# Editing a nanobody against an NTF2 family protein

The target was a nuclear transport factor 2 (NTF2) family protein from Acidobacteriaceae, or possibly one domain of it: MVPSNLAANWIASWNSHDLDRVLAFYTDDFEMSSPHIVNIMGEPSGTLYGKPAIRAYWERAMGLFPGLHFTLETVYTGANSVVICYTNQAGRRCGEILFFNDEGKCFRSAGHYE

The starting binder was a nanobody (VHH): QVQLQESGGGLVQAGGSLRLSCAASGRTSSLSAMGWFRQAPGKEREFVAAVFLNAGVTYNADSVKGRFTISRDNAKNTVSLQMNSLKPEDTAVYYCAAATGLELLERDFEYWGQGTQVTVSS

Predicted structure:
């Protein structure tokens, strides 16, 4: 099941700016959706699949925001999912849902922004 | 750090067209989006249109959809607003603005031009 410290570890991984740590939460073929994918990558569906494409998106995003820093606010627990609520470095409230398989890896996620 | 300079404003008859231009200078590599806001006398400043500079994705306010087209020229660090089918209600000071983030709310735009007047007479 989802570990109680998963959200804190996810936030710490993003704050390390080490995408290998972040990607370790995910399956090789995971789906990621975000309005930022539209705006940064030009993908009109707002969805990317698999580590190579999503790493490219995250690398571009981190290049645009070298001061990236998330502060964990709260976590909502679902049956095989979590919603991680945090504030980014600009003070904007954000939410990320992560869905997990039986091996505890995230196979689908989506970002949400105030 | 970033300076924005508008041009192309003026007086035009209703139904006419104008093209606004905005040149960015300084540390422009940090910019994620550029766009236009406008403020009519006695009103709050409102969003008109914006373009994300890397992907070229554009957004328009509902009040100008189909009439205004924003475009970019990254080689010249400029954005333009083609304004067609102008109405007296479009009369305002138009401000070029630039953002370093991924949101298009007024507070998310860090850099602002001085504004250019557009007046649409009936």
């Amino acid at each position: 099941m989802v570990p109680s410290n998963l959200a804190a570890n996810w936030i710490a991984s993003w704050n390390s700016h080490d995408l290998d740590r972040v990607l370790a939460f995910y399956t090789d073929d995971f789906e990621m959706s975000s309005p930022h994918i539209v705006n940064i990558m030009g993908e009109p569906s707002g969805t990317l699949y698999g580590k190579p494409a999503i790493r490219a998106y995250w690398e571009r995003a981190m290049g645009l925001f070298p001061g990236l820093h998330f502060t964990l606010e709260t976590v909502y627990t679902g049956a095989n999912s979590v919603v991680i609520c945090y504030t980014n470095q600009a003070g904007r409230r954000c939410g990320e849902i992560l869905f997990f398989n039986d091996e505890g890896k995230c196979f689908r996620s989506a970002g949400h922004y105030e | 750090q970033v300076q924005l300079q508008e041009s192309g404003g003026g007086l035009v008859q209703a139904g006419g067209s104008l093209r606004l231009s905005c040149a960015a200078s300084g540390r422009t590599s940090s910019l994620s989006a550029m766009g236009w806001f406008r403020q009519a006398p006695g009103k709050e400043r409102e969003f008109v249109a914006a373009v994300f500079l890397n992907a070229g994705v554009t957004y328009n306010a509902d009040s100008v959809k189909g009439r205004f087209t924003i475009s970019r020229d990254n080689a010249k660090n400029t954005v333009s607003l083609q304004m067609n089918s102008l109405k007296p209600e479009d009369t305002a000071v138009y401000y070029c603005a630039a953002a370093t983030g991924l949101e298009l709310l007024e507070r998310d735009f860090e850099y602002w031009g001085q504004g250019t007047q557009v007046t649409v007479s009936s």

The site comprised target H36 and V38 to M41 in one helical stretch, R60 and L64 in another, the loop residues G42, F65, P66 and E114, and the strand residues R92 and Y113. Numbering is sequential along each chain and follows no antibody scheme.

In the binder's CDR2 loop, F52 rested on target N39, Y59 hydrogen-bonded to the same residue, and V57 lay against target V38. In CDR3, L102 sat among target H36, I40 and F65, and E103 hydrogen-bonded to H36. Target R92 touched binder E103, formed a salt bridge with D108 and lay near the like-charged R107.

All structures here were predicted, and the binding outcomes were calculated from them rather than measured. Each variant was made from the best design so far, called the parent, and compared with it.

## The CDR loops along the target helices

Variant 1 combined F52Y/N54A/A55L. Binder F52 had rested on target N39, while N54 only grazed target I40, R60 and L64, and A55 skimmed the stretch from V38 to G42. Predicted binding was reduced, and the parent was kept. No reliable pose emerged, so the new contacts were unknown. An added hydroxyl at 52 or a bulkier residue at 55 may have crowded the helix.

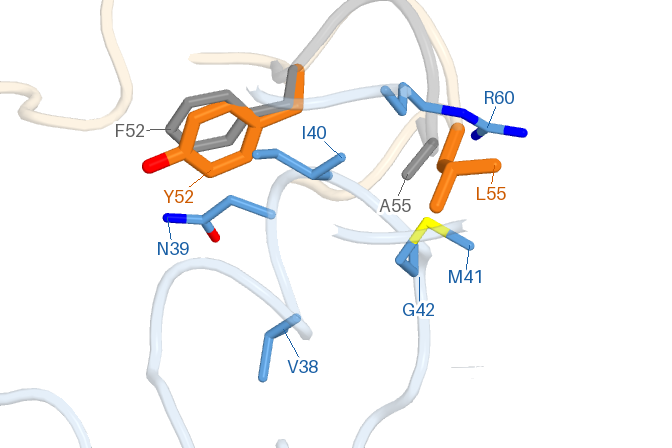
Binder edits A55L and F52Y are overlaid on the parent's pose near target V38 to G42 and R60, with old side chains gray, new ones orange and target residues blue. The close-ups each come from a single predicted structure, whose polar contacts are dashed; the text follows the consensus of the predictions, so the two can differ.

Variant 2 carried N54A/A55S/E103D. Binder N54 and A55 had made only glancing contacts, whereas E103 had hydrogen-bonded to target H36 and leaned on R92. Computed binding went up, and this became the parent.

Binder A54 now lay against target R60, and S55 hydrogen-bonded to the backbone of N39. Binder D103 kept the H36 bond and formed a salt bridge with R92. Elsewhere, the backbone of binder L102 gained a hydrogen bond to N39, while V57 eased away from target V38. A small hydroxyl at 55 and a shorter acid at 103 plausibly fitted their polar partners better, though no edit was tested alone.

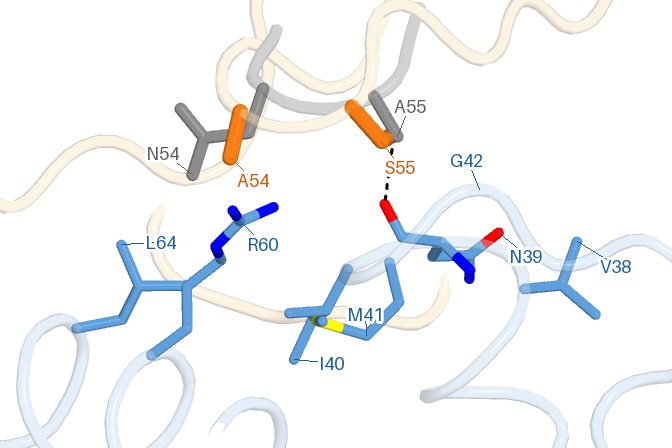
Binder edits A55S and N54A are shown with target V38 to G42, R60 and L64.

Variant 3 made the single edit T100N, where threonine had just brushed target F65. The calculation favored it, and it was carried forward. N100 made only light contact with target L64 and F65, while binder L105 settled against target R92. These contacts did not clearly explain the gain. In later parent models, however, N100 hydrogen-bonded to the L64 backbone, suggesting that its amide could reach a partner that threonine could not.

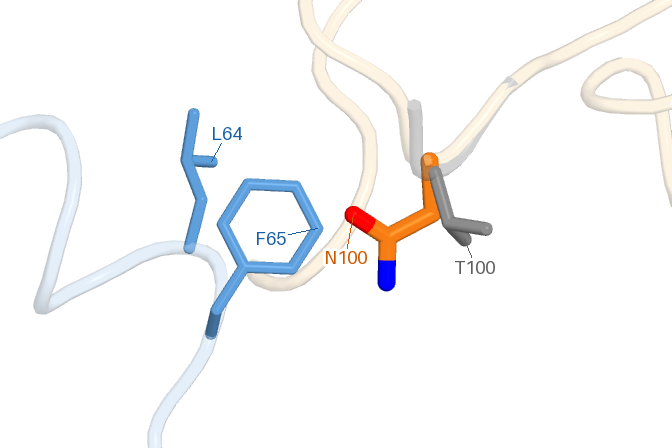
Binder edit T100N is shown beside target L64 and F65.

Variant 4 introduced S30R/L31I in CDR1, where both old residues had scarcely reached target L64. It was predicted to bind more tightly and became the parent. R30 lay against target P66, while I31 remained marginal. Arginine's long side chain may have extended the interface, although its effect was not separated from that of L31I.

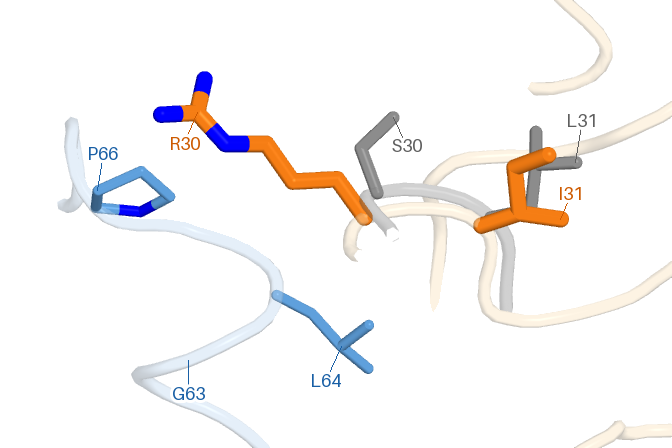
Binder edits S30R and L31I are shown with target G63, L64 and P66.

## The patch at target H36, I40 and F65

Variant 5 paired R30K/L102K. Binder R30 had touched target P66, and L102 had nestled against H36, I40 and F65 with its backbone bonded to N39. Computed binding went down sharply, and the parent stood. The complex could not be modelled with confidence. Since R30K preserved the charge, the likelier cost was placing a charged lysine on a largely nonpolar patch.

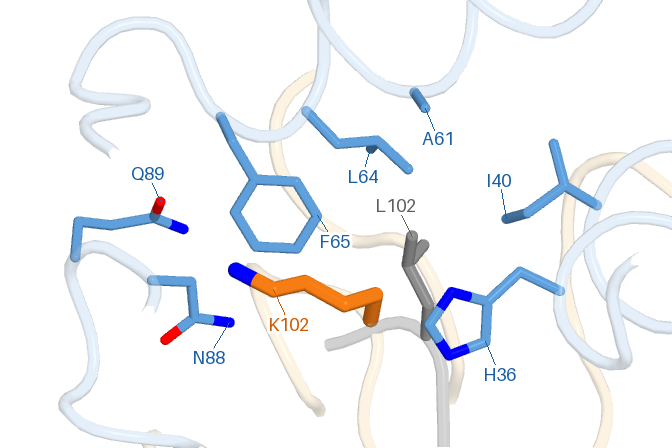
Binder edit L102K is overlaid on the parent's pose among target residues including H36, I40 and F65.

In variant 6, Y59D/L102H replaced the same leucine and the tyrosine that both lay against target N39 and hydrogen-bonded to it. The calculation strongly disfavored the pair, which was dropped. No dependable pose was found. Aspartate may have been too short to reach N39, and histidine too polar and flat to stand in for leucine.

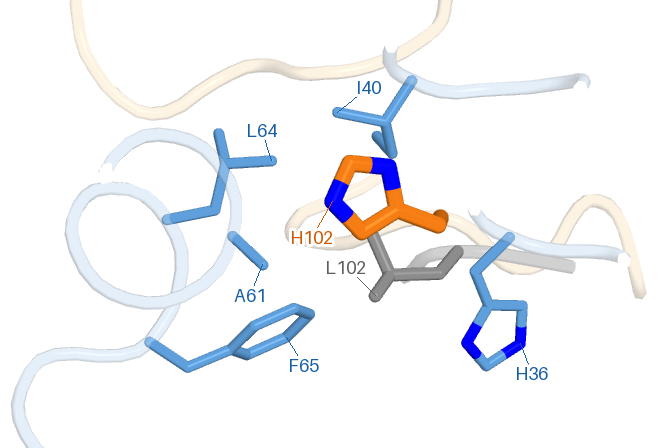
Binder edit L102H is overlaid on the parent's pose near target H36, I40, A61, L64 and F65.

## Around target N39

Variant 7 carried Y59E/R107Q. Binder Y59 had bonded to target N39, and R107 had pressed against target R92 despite their shared positive charge. The variant was predicted to bind more weakly and was not kept. Neither new residue held a stable contact with the target. Any relief of charge repulsion was apparently outweighed by the lost contacts.

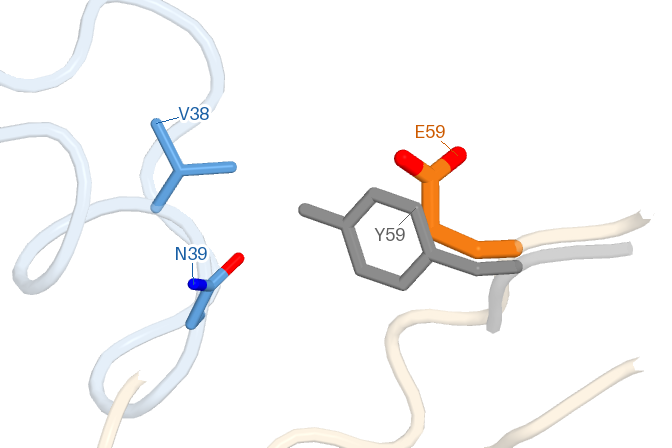
Binder edit Y59E is shown with target V38 and N39.

Variant 8, Y59F/R107D, changed the same partners of target N39 and R92. Predicted binding was greatly reduced, leaving the parent in place. F59 hardly reached N39, and D107 found no lasting contact, even with a charge opposite to that of R92. Phenylalanine is tyrosine without its hydroxyl, so the missing hydrogen bond was a plausible cause, but another acid in an already acidic CDR3 may also have hurt.

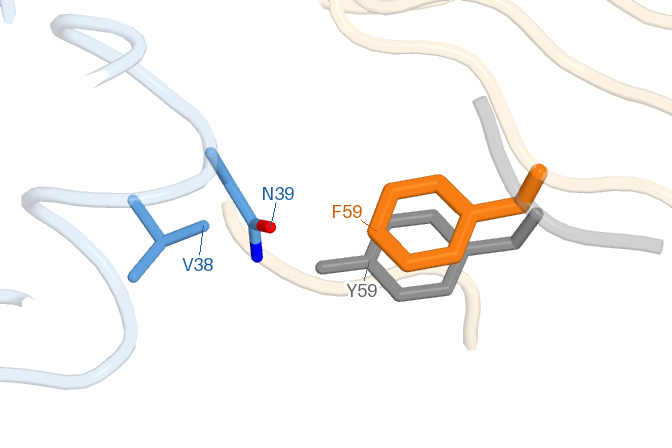
Binder edit Y59F is shown beside target V38 and N39.

Variant 9 made S55N/Y59W. Both old residues had hydrogen-bonded to target N39, with S55 using the target's backbone. Computed binding fell steeply, and the edits were discarded. The pose was uncertain, but both replacements were larger and may have been unable to keep the geometry of those bonds.

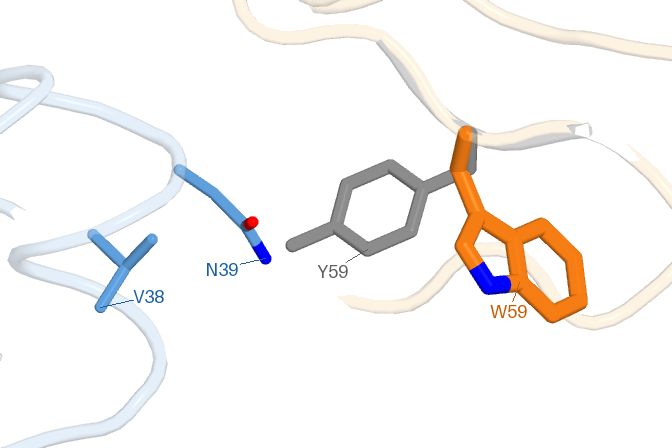
Binder edit Y59W is overlaid on the parent's pose near target V38 and N39.

Variant 10 combined R30Y/S32V/Y59W, at residues that had lain against target P66, L64 and N39, respectively. It was strongly disfavored by the calculation and set aside. With no trustworthy pose, the cause could not be located. Tryptophan at 59 was a suspect shared with the previous variant, although the CDR1 edits could have contributed.

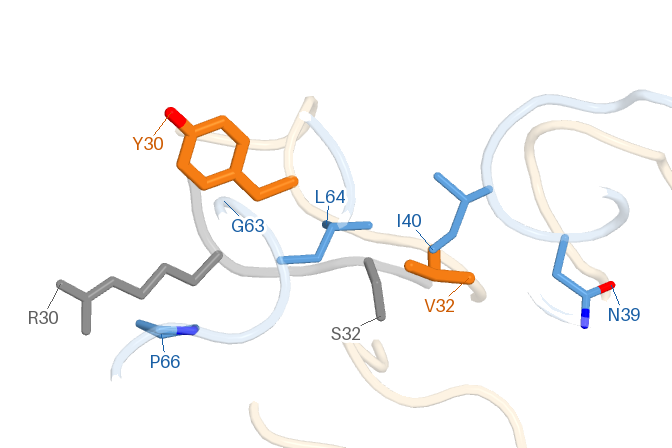
Binder edits S32V and R30Y are shown with target N39, I40, G63, L64 and P66.

Variant 11 introduced S29H/Y59D. Binder S29 had only grazed target L64, while Y59 had held N39. Much weaker binding was predicted, so the parent stayed. H29 was as peripheral as the serine, D59 made no consistent contact, and binder N100 lost its hydrogen bond to the backbone of target L64. Removing the tyrosine may have loosened the interface beyond its immediate neighbors.

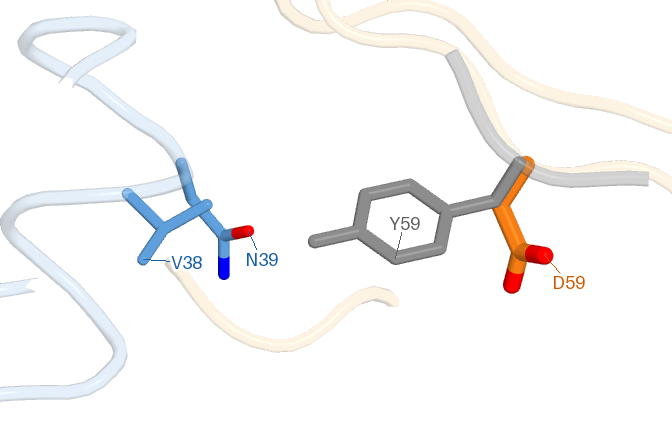
Binder edit Y59D is shown with target V38 and N39.

In variant 12, S55R/Y59S again replaced hydrogen-bond partners of target N39. Predicted binding dropped a long way, and neither edit was retained. The binder could not be placed reliably. Arginine may have been too bulky beside the target backbone, and serine too short to span the distance that tyrosine had covered.

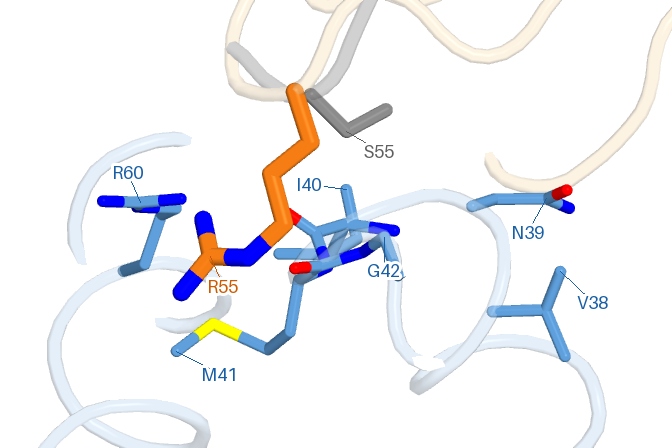
Binder edit S55R is overlaid on the parent's pose near target V38 to G42 and R60.

Variant 13 made F52L alone, exchanging the ring that had rested on target N39 for a branched side chain. Computed binding went down sharply, and F52 was kept. There was no convincing pose, but here the loss belonged to a single edit. Hydrophobicity alone seemed insufficient: the flat ring probably supported N39, or the neighboring binder loops, in a way leucine could not.

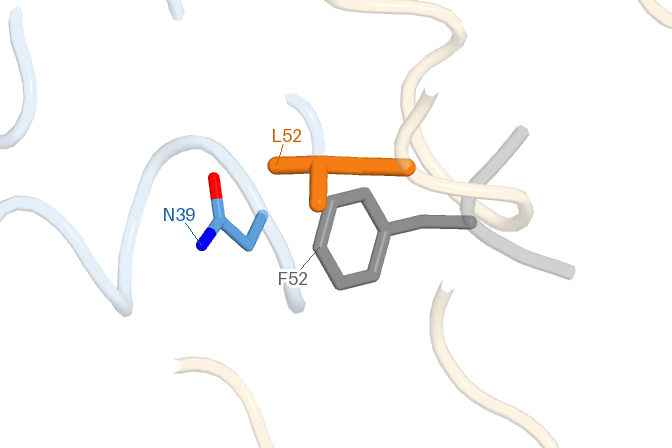
Binder edit F52L is shown beside target N39.

Variant 14 carried S55T/V57T. Binder S55 had bonded to the backbone of target N39, and V57 had lightly brushed V38, N39 and G42. The calculation strongly disfavored the variant, and the parent remained. T55 kept the hydrogen bond and added contact with target I40, M41 and G42, while T57 stayed marginal. The contacts did not explain the loss, a reminder that touching more of the target need not improve predicted binding.

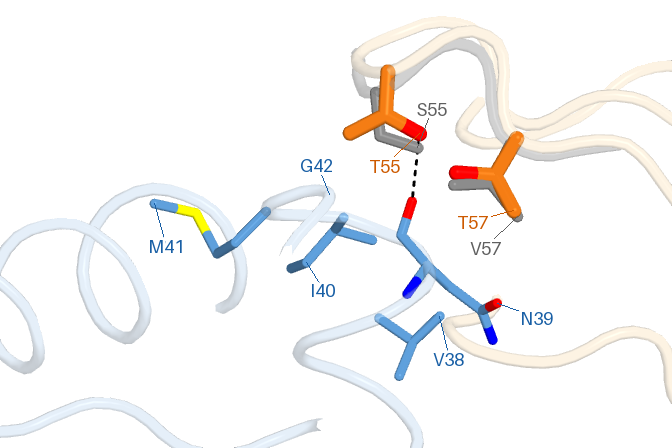
Binder edits S55T and V57T are shown along target V38 to G42.

## Target R60 to F65 and the surface facing CDR3

Variant 15 paired A54M/G101I. Binder A54 had lain against target R60, and G101 had scarcely met F65. Predicted binding was improved, and both edits entered the parent. M54 reached target L64 as well as R60, I101 still only skimmed F65, and binder R107 no longer held its charge close to target R92. Flexible methionine may have covered more nonpolar surface on the helix, and reduced repulsion may have helped, but neither edit was isolated.

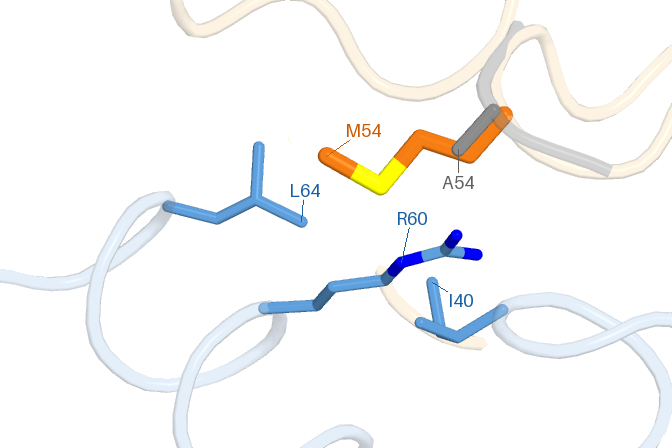
Binder edit A54M is shown with target I40, R60 and L64.

Variant 16 combined R30I/N100G/D103R. Binder R30 had touched target P66, N100 had bonded to the L64 backbone and rested on F65, and D103 had engaged both H36 and R92. The variant was predicted to bind far more weakly and was dropped. Its pose was unresolved. Reversing the charge at 103 probably turned a salt bridge into repulsion, and glycine at 100 left no side chain to meet the target.

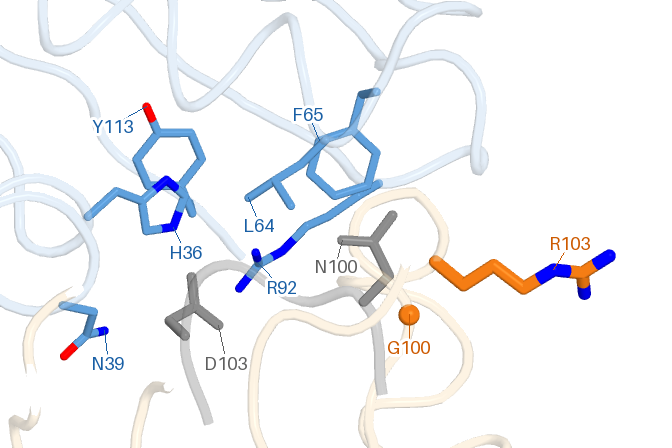
Binder edits D103R and N100G are overlaid on the parent's pose near target residues including H36, L64, F65 and R92.

Variant 17 introduced Y59I/L102I/E106I. Binder Y59 had held target N39, L102 had occupied the H36, I40 and F65 patch, and E106 had formed a salt bridge with R92 in this parent. Computed binding fell heavily, and the edits were not adopted. No reliable pose was obtained. Isoleucine could supply neither the side-chain hydrogen bond nor the salt bridge, and its branch near the backbone may have fitted poorly at 102.

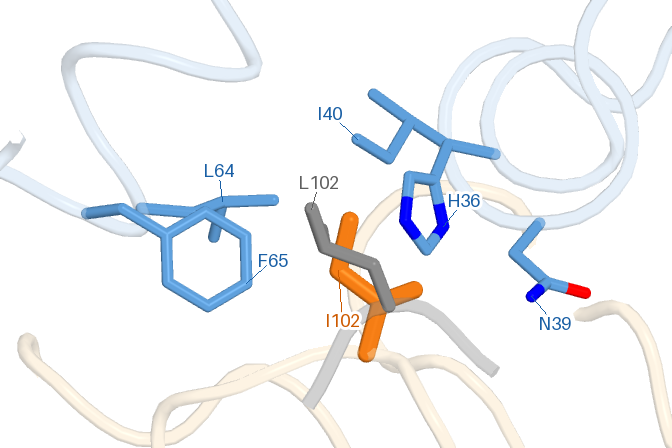
Binder edit L102I is shown with target H36, N39, I40, L64 and F65.

Variant 18 made F52Y/L102A, altering the ring on target N39 and the leucine on H36, I40 and F65. Predicted binding was greatly reduced, and the parent was kept. The pose was again uncertain. Alanine probably left the patch underfilled, though F52Y, also present in variant 1, may have shared the cost.

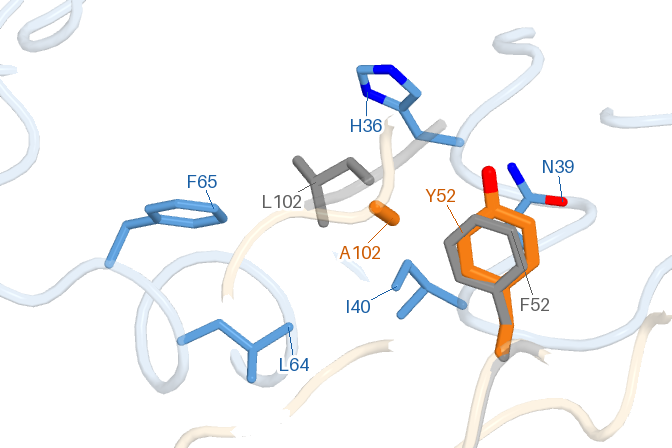
Binder edits L102A and F52Y are overlaid on the parent's pose near target H36, N39, I40, L64 and F65.

## The whole interface

The best design overall was variant 15, carrying S30R/L31I/N54M/A55S/T100N/G101I/E103D relative to the start: QVQLQESGGGLVQAGGSLRLSCAASGRTSRISAMGWFRQAPGKEREFVAAVFLMSGVTYNADSVKGRFTISRDNAKNTVSLQMNSLKPEDTAVYYCAAANILDLLERDFEYWGQGTQVTVSS

Its interface was modelled with confidence, and the calculation favored it over the starting nanobody by a wide margin.

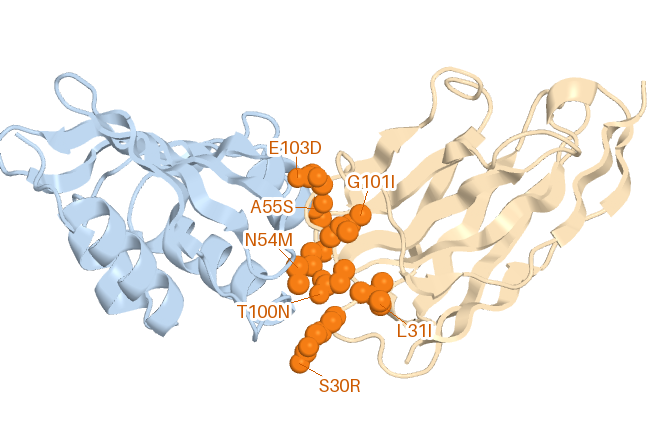
The final complex is shown with the target pale blue, the binder pale orange and the side chains that differ from the start as orange spheres.

The predictions favored a binder that surrounded target N39, with a phenyl ring at binder position 52, a small serine bonding to the target backbone at 55, and a tyrosine supplying both reach and a hydroxyl at 59. Beside these, they favored leucine at 102 for the target's H36, I40 and F65 patch, and acids facing target R92, with binder D103 also bonding to H36 and E106 adding a salt bridge. Along target R60 to P66, the preferred design offered long side chains in R30 and M54 and a hydrogen-bonding amide in N100.

The calculation disfavored leucine at binder position 52 and every variant that replaced Y59 or L102, put tyrosine at 52, put anything larger than serine at 55, or made 103 positive. Of these edits, only F52L was tested alone, so the other warnings rested on combinations. On that evidence, the predictions favored preserving F52, Y59 and L102 and seeking gains among the residues around them.